Researcher: How does a nanobody grip a surface that mixes charged side chains, hydrophobic patches and exposed backbone? This site, part helix and part strand, belongs to the UPF0102 protein EDD77_10779 from Eubacteriales.

The target sequence, possibly a single domain, is MNTQDTGRRGEAAAARYYMNRGYKLLDHNYKTRQGELDLVLQKGELVVIAEVKTRAENAWYRPQEAVTRAKQRRILLAAQSYLQTNGLLEKMIRFDVVEALTLPQGGFAIHCIRDAFQA

The starting nanobody, numbered sequentially rather than by an antibody scheme, is QVQLQESGGGLVQPGGSLRLSCAASGSISDDYNMGWYRQAPGKQREPVAISFGIGITNYAEPVKGRFTISRDNAQNKVYLQMNSLKPEDTAVYYCWLRDLVTGEQSWGQGTQVTVSS

Predicted starting complex, target first:
Amino acid sequence: MNTQDTGRRGEAAAARYYMNRGYKLLDHNYKTRQGELDLVLQKGELVVIAEVKTRAENAWYRPQEAVTRAKQRRILLAAQSYLQTNGLLEKMIRFDVVEALTLPQGGFAIHCIRDAFQA
Amino acid sequence: QVQLQESGGGLVQPGGSLRLSCAASGSISDDYNMGWYRQAPGKQREPVAISFGIGITNYAEPVKGRFTISRDNAQNKVYLQMNSLKPEDTAVYYCWLRDLVTGEQSWGQGTQVTVSS
Repeated sequence: MNTQDTGRRGEAAAARYYMNRGYKLLDHNYKTRQGELDLVLQKGELVVIAEVKTRAENAWYRPQEAVTRAKQRRILLAAQSYLQTNGLLEKMIRFDVVEALTLPQGGFAIHCIRDAFQA
Repeated sequence: QVQLQESGGGLVQPGGSLRLSCAASGSISDDYNMGWYRQAPGKQREPVAISFGIGITNYAEPVKGRFTISRDNAQNKVYLQMNSLKPEDTAVYYCWLRDLVTGEQSWGQGTQVTVSS
């Protein structure tokens, strides 16, 4: 299993984590010239934009690695584009970071950092 | 450059069924999000059924239980089975895909579905 397949499987696991909690997946891998969005999800009036990081199991002892400010800016620009194009600018928006930690037996442990940064 | 062409639209009575088909000009795979959008007169284009490359399928609430999307990657086709059709399903239906590697989108020309009592 190569790194791209693992990253995609981590994104699928993250999406299922939200869907099991009543969210609907609106989009996956939305790209613009300024940035990209891994997952766009909705539950009622809340739209969640989730950045998914796939990590090895041993990453648990590292300092919590936030999305860099440069990456945050690119996510915010891509989010604005998505929300405008899809008529969602009036919704409540939350930006999450989701860690998908690979497990020795296969699969992922999901750690969701809700509201990890703001616009 | 993937080109899309829909077929299978038409006029149908309420309660009837239609099967839409979308042929892609190139290979399709799990590297694409694919699906169907529709646009009713005077309304914005809206998603109907999306098959995401990560193996998740979503349906718009009004069509859940009545519509089924499926892919045939071997034949480069996407289908929308539409059952129990209602007048509010009347719209132009568009096939859509987005390449997960490049982010580029492709749209079909659209096929009219009219549900008339």

Modeller: All the structures and binding effects here are computed, and only experiments could confirm them. Each trial is compared with the incumbent, the best design so far.

Researcher: What does the binder's I54L do in CDR2?

Modeller: It is predicted to impair binding. I54 rests against the target's R8, A12 and H28, where helix meets strand. Leucine only moves the branch point, yet the variant has no reliable pose, so contacts cannot explain the loss.

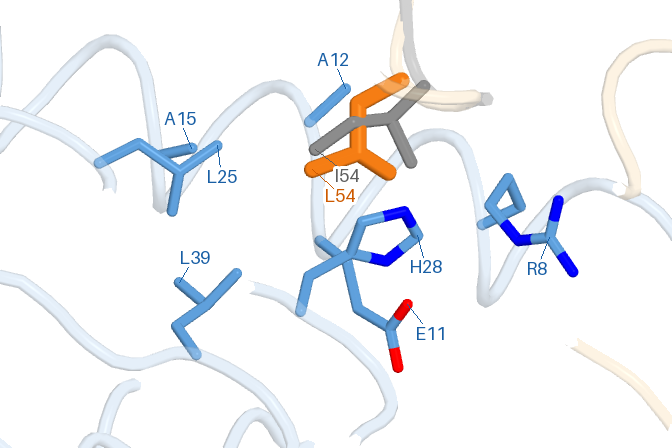
I54L near target R8, A12 and H28, with the old side chain gray, the new one orange and target residues blue. Here and below, any dashes link polar atoms that lie close in one sampled model; some don't hold up in repeat predictions, and the text doesn't count them.

Researcher: And I54Y?

Modeller: The predicted effect is strongly negative. The binding geometry is again uncertain, but an aromatic ring may be too bulky for the space beside target A12.

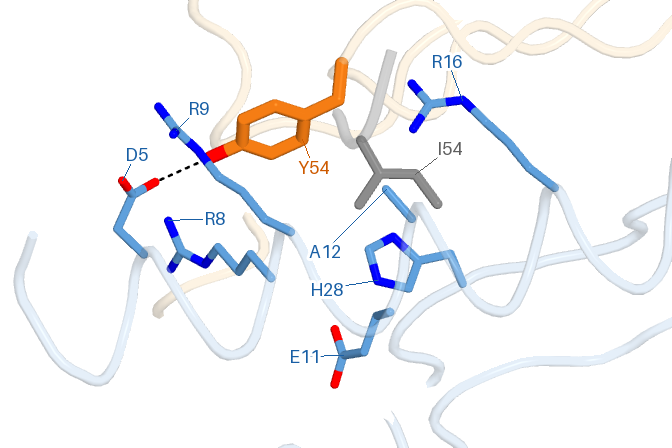
I54Y with target R8, E11, A12 and H28.

Researcher: What about R98S in CDR3?

Modeller: This is predicted to diminish binding. R98 forms a salt bridge with target D27 and hydrogen bonds to the backbone of H28 and N29. Serine lacks both the charge and the reach, a likely cause, though no dependable pose emerges.

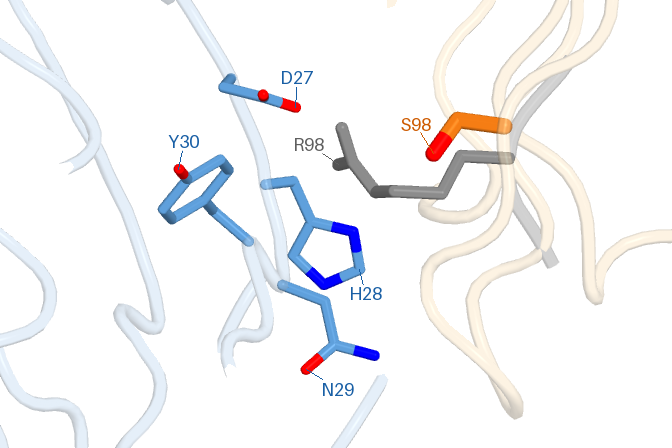
R98S with target D27, H28, N29 and Y30.

Researcher: How does D31G/I54T fare?

Modeller: It is predicted to impair binding severely. Glycine removes the CDR1 carboxylate that pairs with target R8, while threonine makes position 54 smaller and more polar. The pose is unresolved, and either change could be responsible.

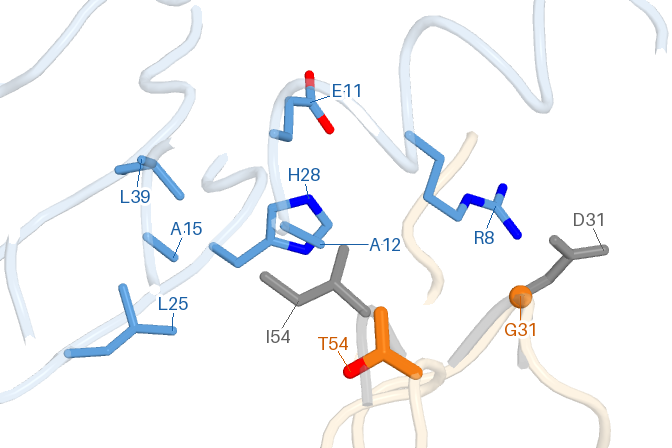
D31G/I54T laid onto the earlier design's pose, with target R8, A12 and H28.

Researcher: What comes of G103N in CDR3?

Modeller: The predicted effect is about neutral, so the incumbent stays. Glycine only grazes target K31, whereas asparagine lies against it and hydrogen bonds to its backbone. Binder D30, N33 and I54 also gain contacts, but L100 loses its packing and V101 its bond to K31. Gains and losses may cancel.

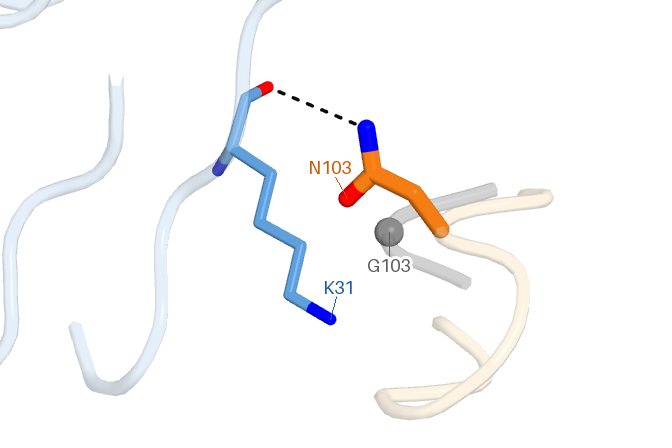
G103N beside target K31.

Researcher: And G53T in CDR2?

Modeller: Its predicted effect is negative. G53 just brushes target R8. A branched side chain might crowd this spot or strain the loop, but the variant cannot be placed with confidence.

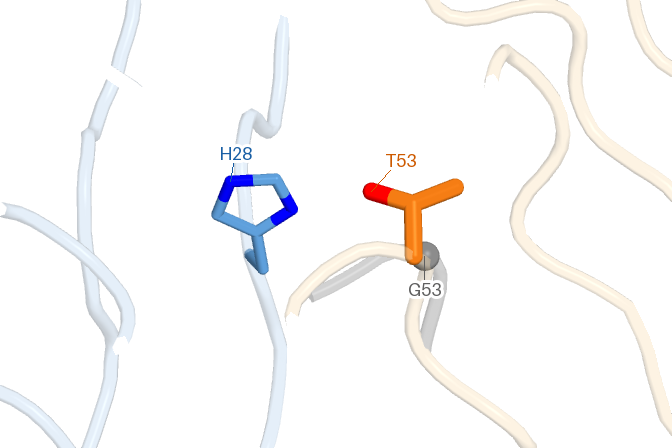
G53T beside target H28.

Researcher: What about N58S, further along CDR2?

Modeller: It is predicted to improve binding and joins the incumbent. Serine keeps asparagine's hydrogen bond to the backbone of target L25 but gives up the packing against K24. Perhaps a shorter polar group meets the strand edge more comfortably.

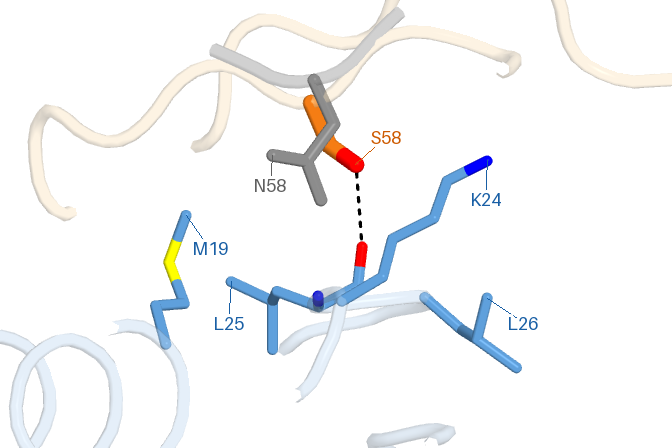
N58S with target K24, L25 and L26.

Researcher: With S58 in place, what does I54L do?

Modeller: It is predicted to diminish binding. Leucine keeps target A12 and H28 but trades R8 for E11, and binder I56 loses touch with target L25. That suggests a less snug fit for this version of the loop.

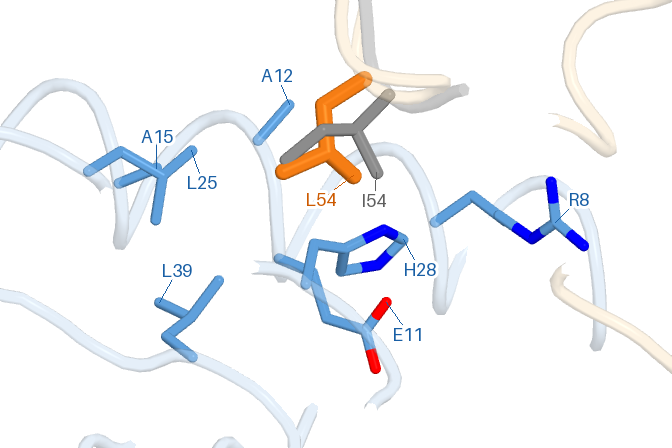
I54L with target R8, E11, A12, L25 and H28.

Researcher: How about D30S/G53S?

Modeller: The pair is predicted to boost binding, and both changes are carried forward. In CDR1, position 30 gives up its backbone hydrogen bond to target R8, while S53 hydrogen bonds to R8 through both backbone and side chain. Binder S58 now packs against target L25, although L100 and V101 each lose backbone bonding. An unbranched hydroxyl plausibly fits where threonine may not, but the credit belongs to the pair.

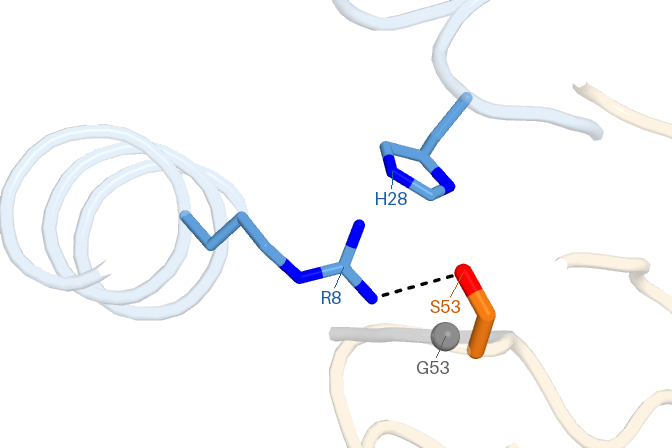
G53S with target R8 and H28.

Researcher: What happens with I54V/R98K?

Modeller: The predicted effect is heavily negative, with no trustworthy pose. Valine offers less surface to target A12 and H28. Lysine keeps the charge but lacks arginine's flat array of hydrogen bond donors, and R98 by now also lies against target Y30. Either loss could matter.

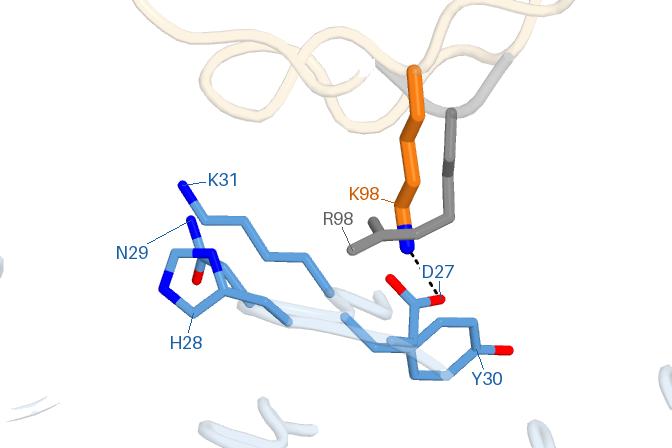
R98K with target D27, H28, N29 and Y30.

Researcher: And D31Y/S53Q?

Modeller: Together they are predicted to diminish binding sharply. Tyrosine hardly reaches target R8, where aspartate makes a salt bridge, and glutamine finds no stable contact in place of serine's hydrogen bonds. Losing both holds on that arginine probably explains it.

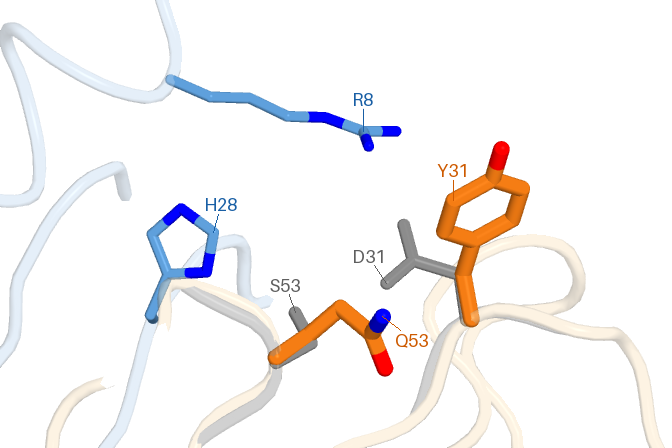
D31Y/S53Q with target R8 and H28.

Researcher: What does F52P/G103N do?

Modeller: It is predicted to impair binding. In CDR2, the F52 ring covers target L25, L26 and D27, while proline reaches only L25. N103 engages target Y30 and K31, and framework P47 picks up L26. Since G103N alone is about neutral in an earlier design, the missing ring is the likelier cause.

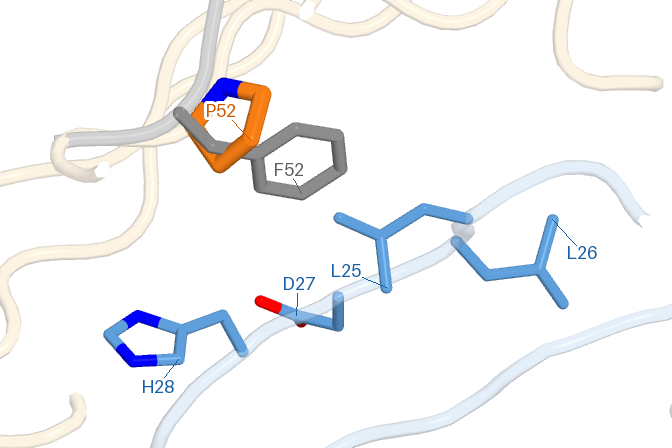
F52P with target L25, L26, D27 and H28.

Researcher: What about D31F/T57S?

Modeller: A large negative effect is predicted. Phenylalanine lies against target R8 but cannot pair with its charge, and binder S53 loses its backbone bond to R8 and I56 its contact with L25. Position 57 only skims target M19 either way, so I suspect the lost salt bridge, though it is not isolated.

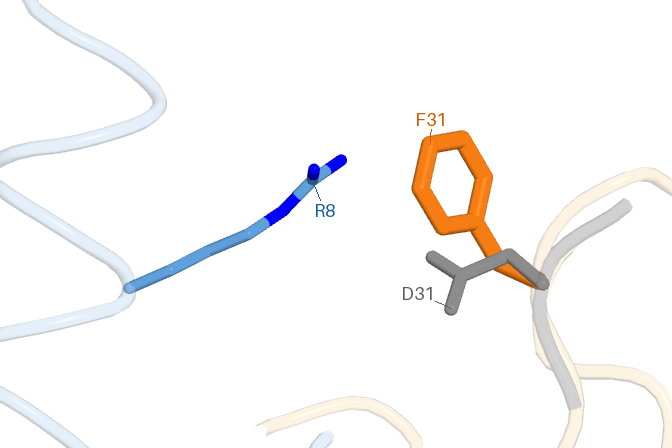
D31F beside target R8.

Researcher: And S58Q/R98V?

Modeller: This is predicted to impair binding greatly. Glutamine may be too long for serine's place against target L25, and valine cannot supply arginine's polar bonds to the strand. With the pose in doubt, neither explanation is firm.

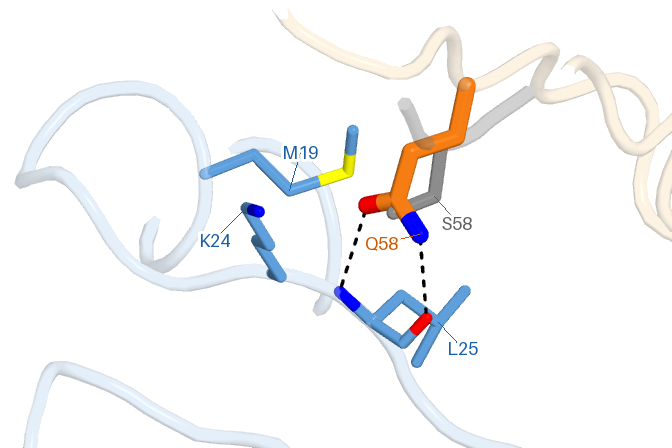
S58Q with target M19, K24 and L25.

Researcher: How does S53G/S58N compare?

Modeller: Its predicted effect is strongly negative. Both positions return to their starting residues. Glycine drops the bonds to target R8, and asparagine keeps the L25 backbone bond but packs on K24 instead of L25. Binder N33 also loses its bond to D27, and R98 its contact with Y30. Keeping S30 evidently does not make up for these serines.

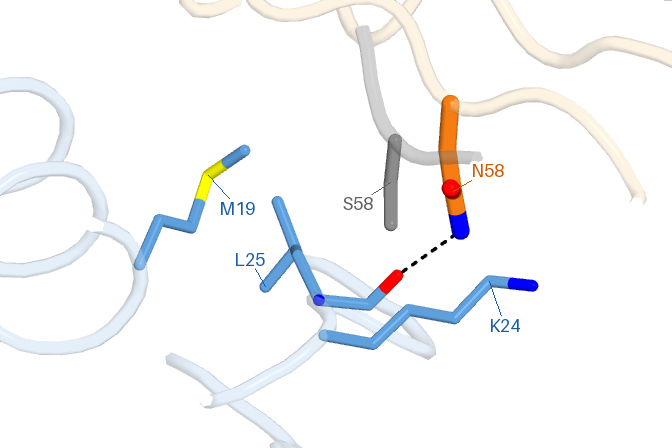
S58N with target M19, K24 and L25.

Researcher: What about I54V/Y59G?

Modeller: It is predicted to diminish binding markedly. Valine keeps target A12 but touches R8 instead of H28, while binder S53 loses its backbone bond to R8 and I56 leaves L25. Position 59 scarcely meets target K24 with either residue, though glycine could loosen the end of CDR2. The two effects cannot be separated.

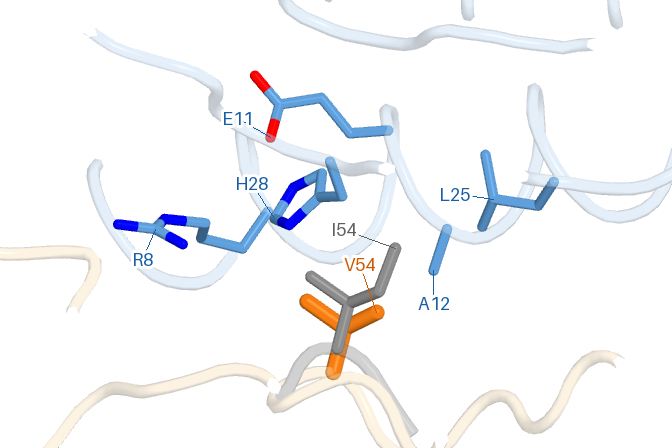
I54V with target R8, A12 and H28.

Researcher: And I56Y in CDR2?

Modeller: The predicted effect is negative, and large. Tyrosine keeps isoleucine's packing with target A12, A15, R16, M19 and L25 and adds a hydrogen bond to the A12 backbone, while binder Y59 gains one to K24. However, N33 loses its bond to D27, S53 its backbone bond to R8, and S58 its packing on L25. The bigger ring may push its neighbours out of position.

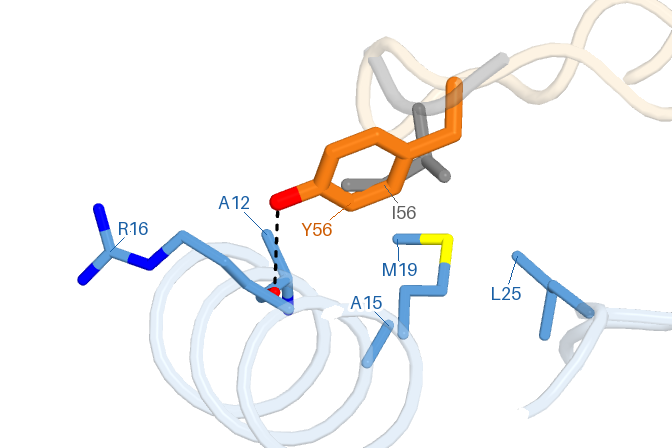
I56Y with target A12, A15, R16, M19 and L25.

Researcher: What does Y59T do alone?

Modeller: It is predicted to impair binding. Both residues have only marginal contact with target K24, so direct interactions explain little. Binder S53 loses its backbone bond to R8, hinting that the tyrosine supports the loop's shape.

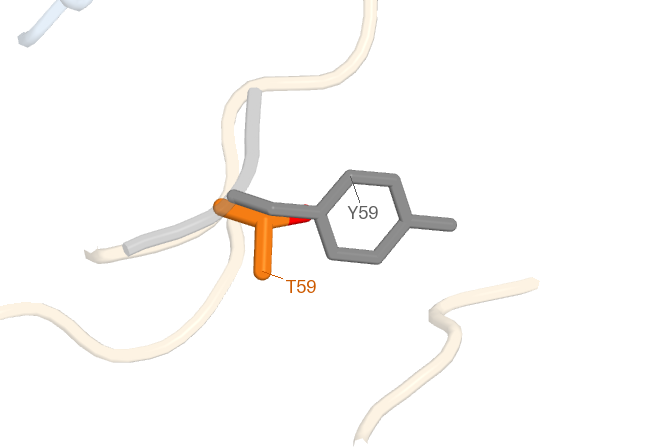
Y59T, with no target residue close enough to be drawn.

Researcher: And I54L on the present incumbent?

Modeller: Here it is predicted to improve binding, and it is kept. Isoleucine in this design touches target A12 and H28, while leucine extends that to R8 and E11, and binder N33 gains packing on H28. Since the earlier I54L trials, the incumbent has acquired D30S/G53S, so those serines may position the loop to accommodate leucine.

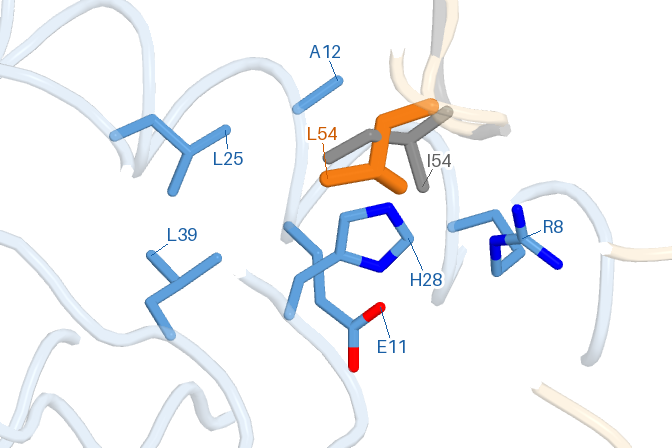
I54L with target R8, E11, A12 and H28.

Researcher: Which design is best overall?

Modeller: The one carrying D30S/G53S/I54L/N58S, which is predicted to bind far better than the start and has a confidently modelled interface.

Its sequence is QVQLQESGGGLVQPGGSLRLSCAASGSISSDYNMGWYRQAPGKQREPVAISFSLGITSYAEPVKGRFTISRDNAQNKVYLQMNSLKPEDTAVYYCWLRDLVTGEQSWGQGTQVTVSS

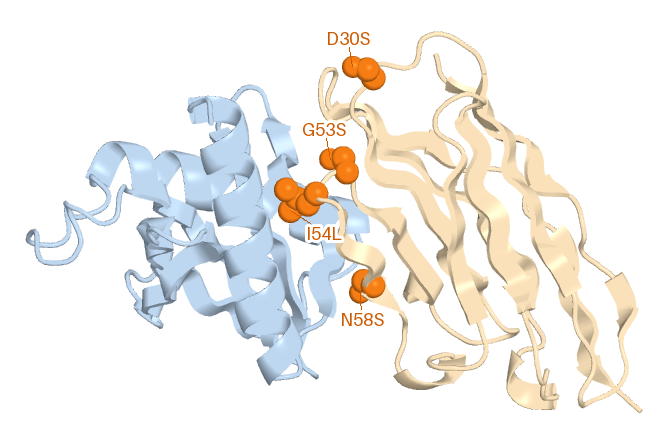
The final complex, with the target pale blue, the binder pale orange and side chains that differ from the start as orange spheres.

Researcher: So what does this target want from a binder?

Modeller: The predictions favor holding target R8 with an acid at binder position 31 and a small, unbranched hydroxyl at 53. Against the helix, they favor medium aliphatic residues: I56, and L54 once S30 and S53 are present. Along the strand, they favor the F52 ring over L25 to H28, and R98 pairing with D27 and bonding to the backbone, supported by polar N33. Serine is preferred at 58 and tyrosine at 59, although neither makes a steady contact in the final model.

They argue against tyrosine at 54 or 56, threonine at 53 and serine at 98. From combined changes, and so less certainly, they also disfavor shrinking 52 or 54, removing the charge at 31 and substituting lysine for R98. An added hydrogen bond is not expected to help when it costs established contacts nearby.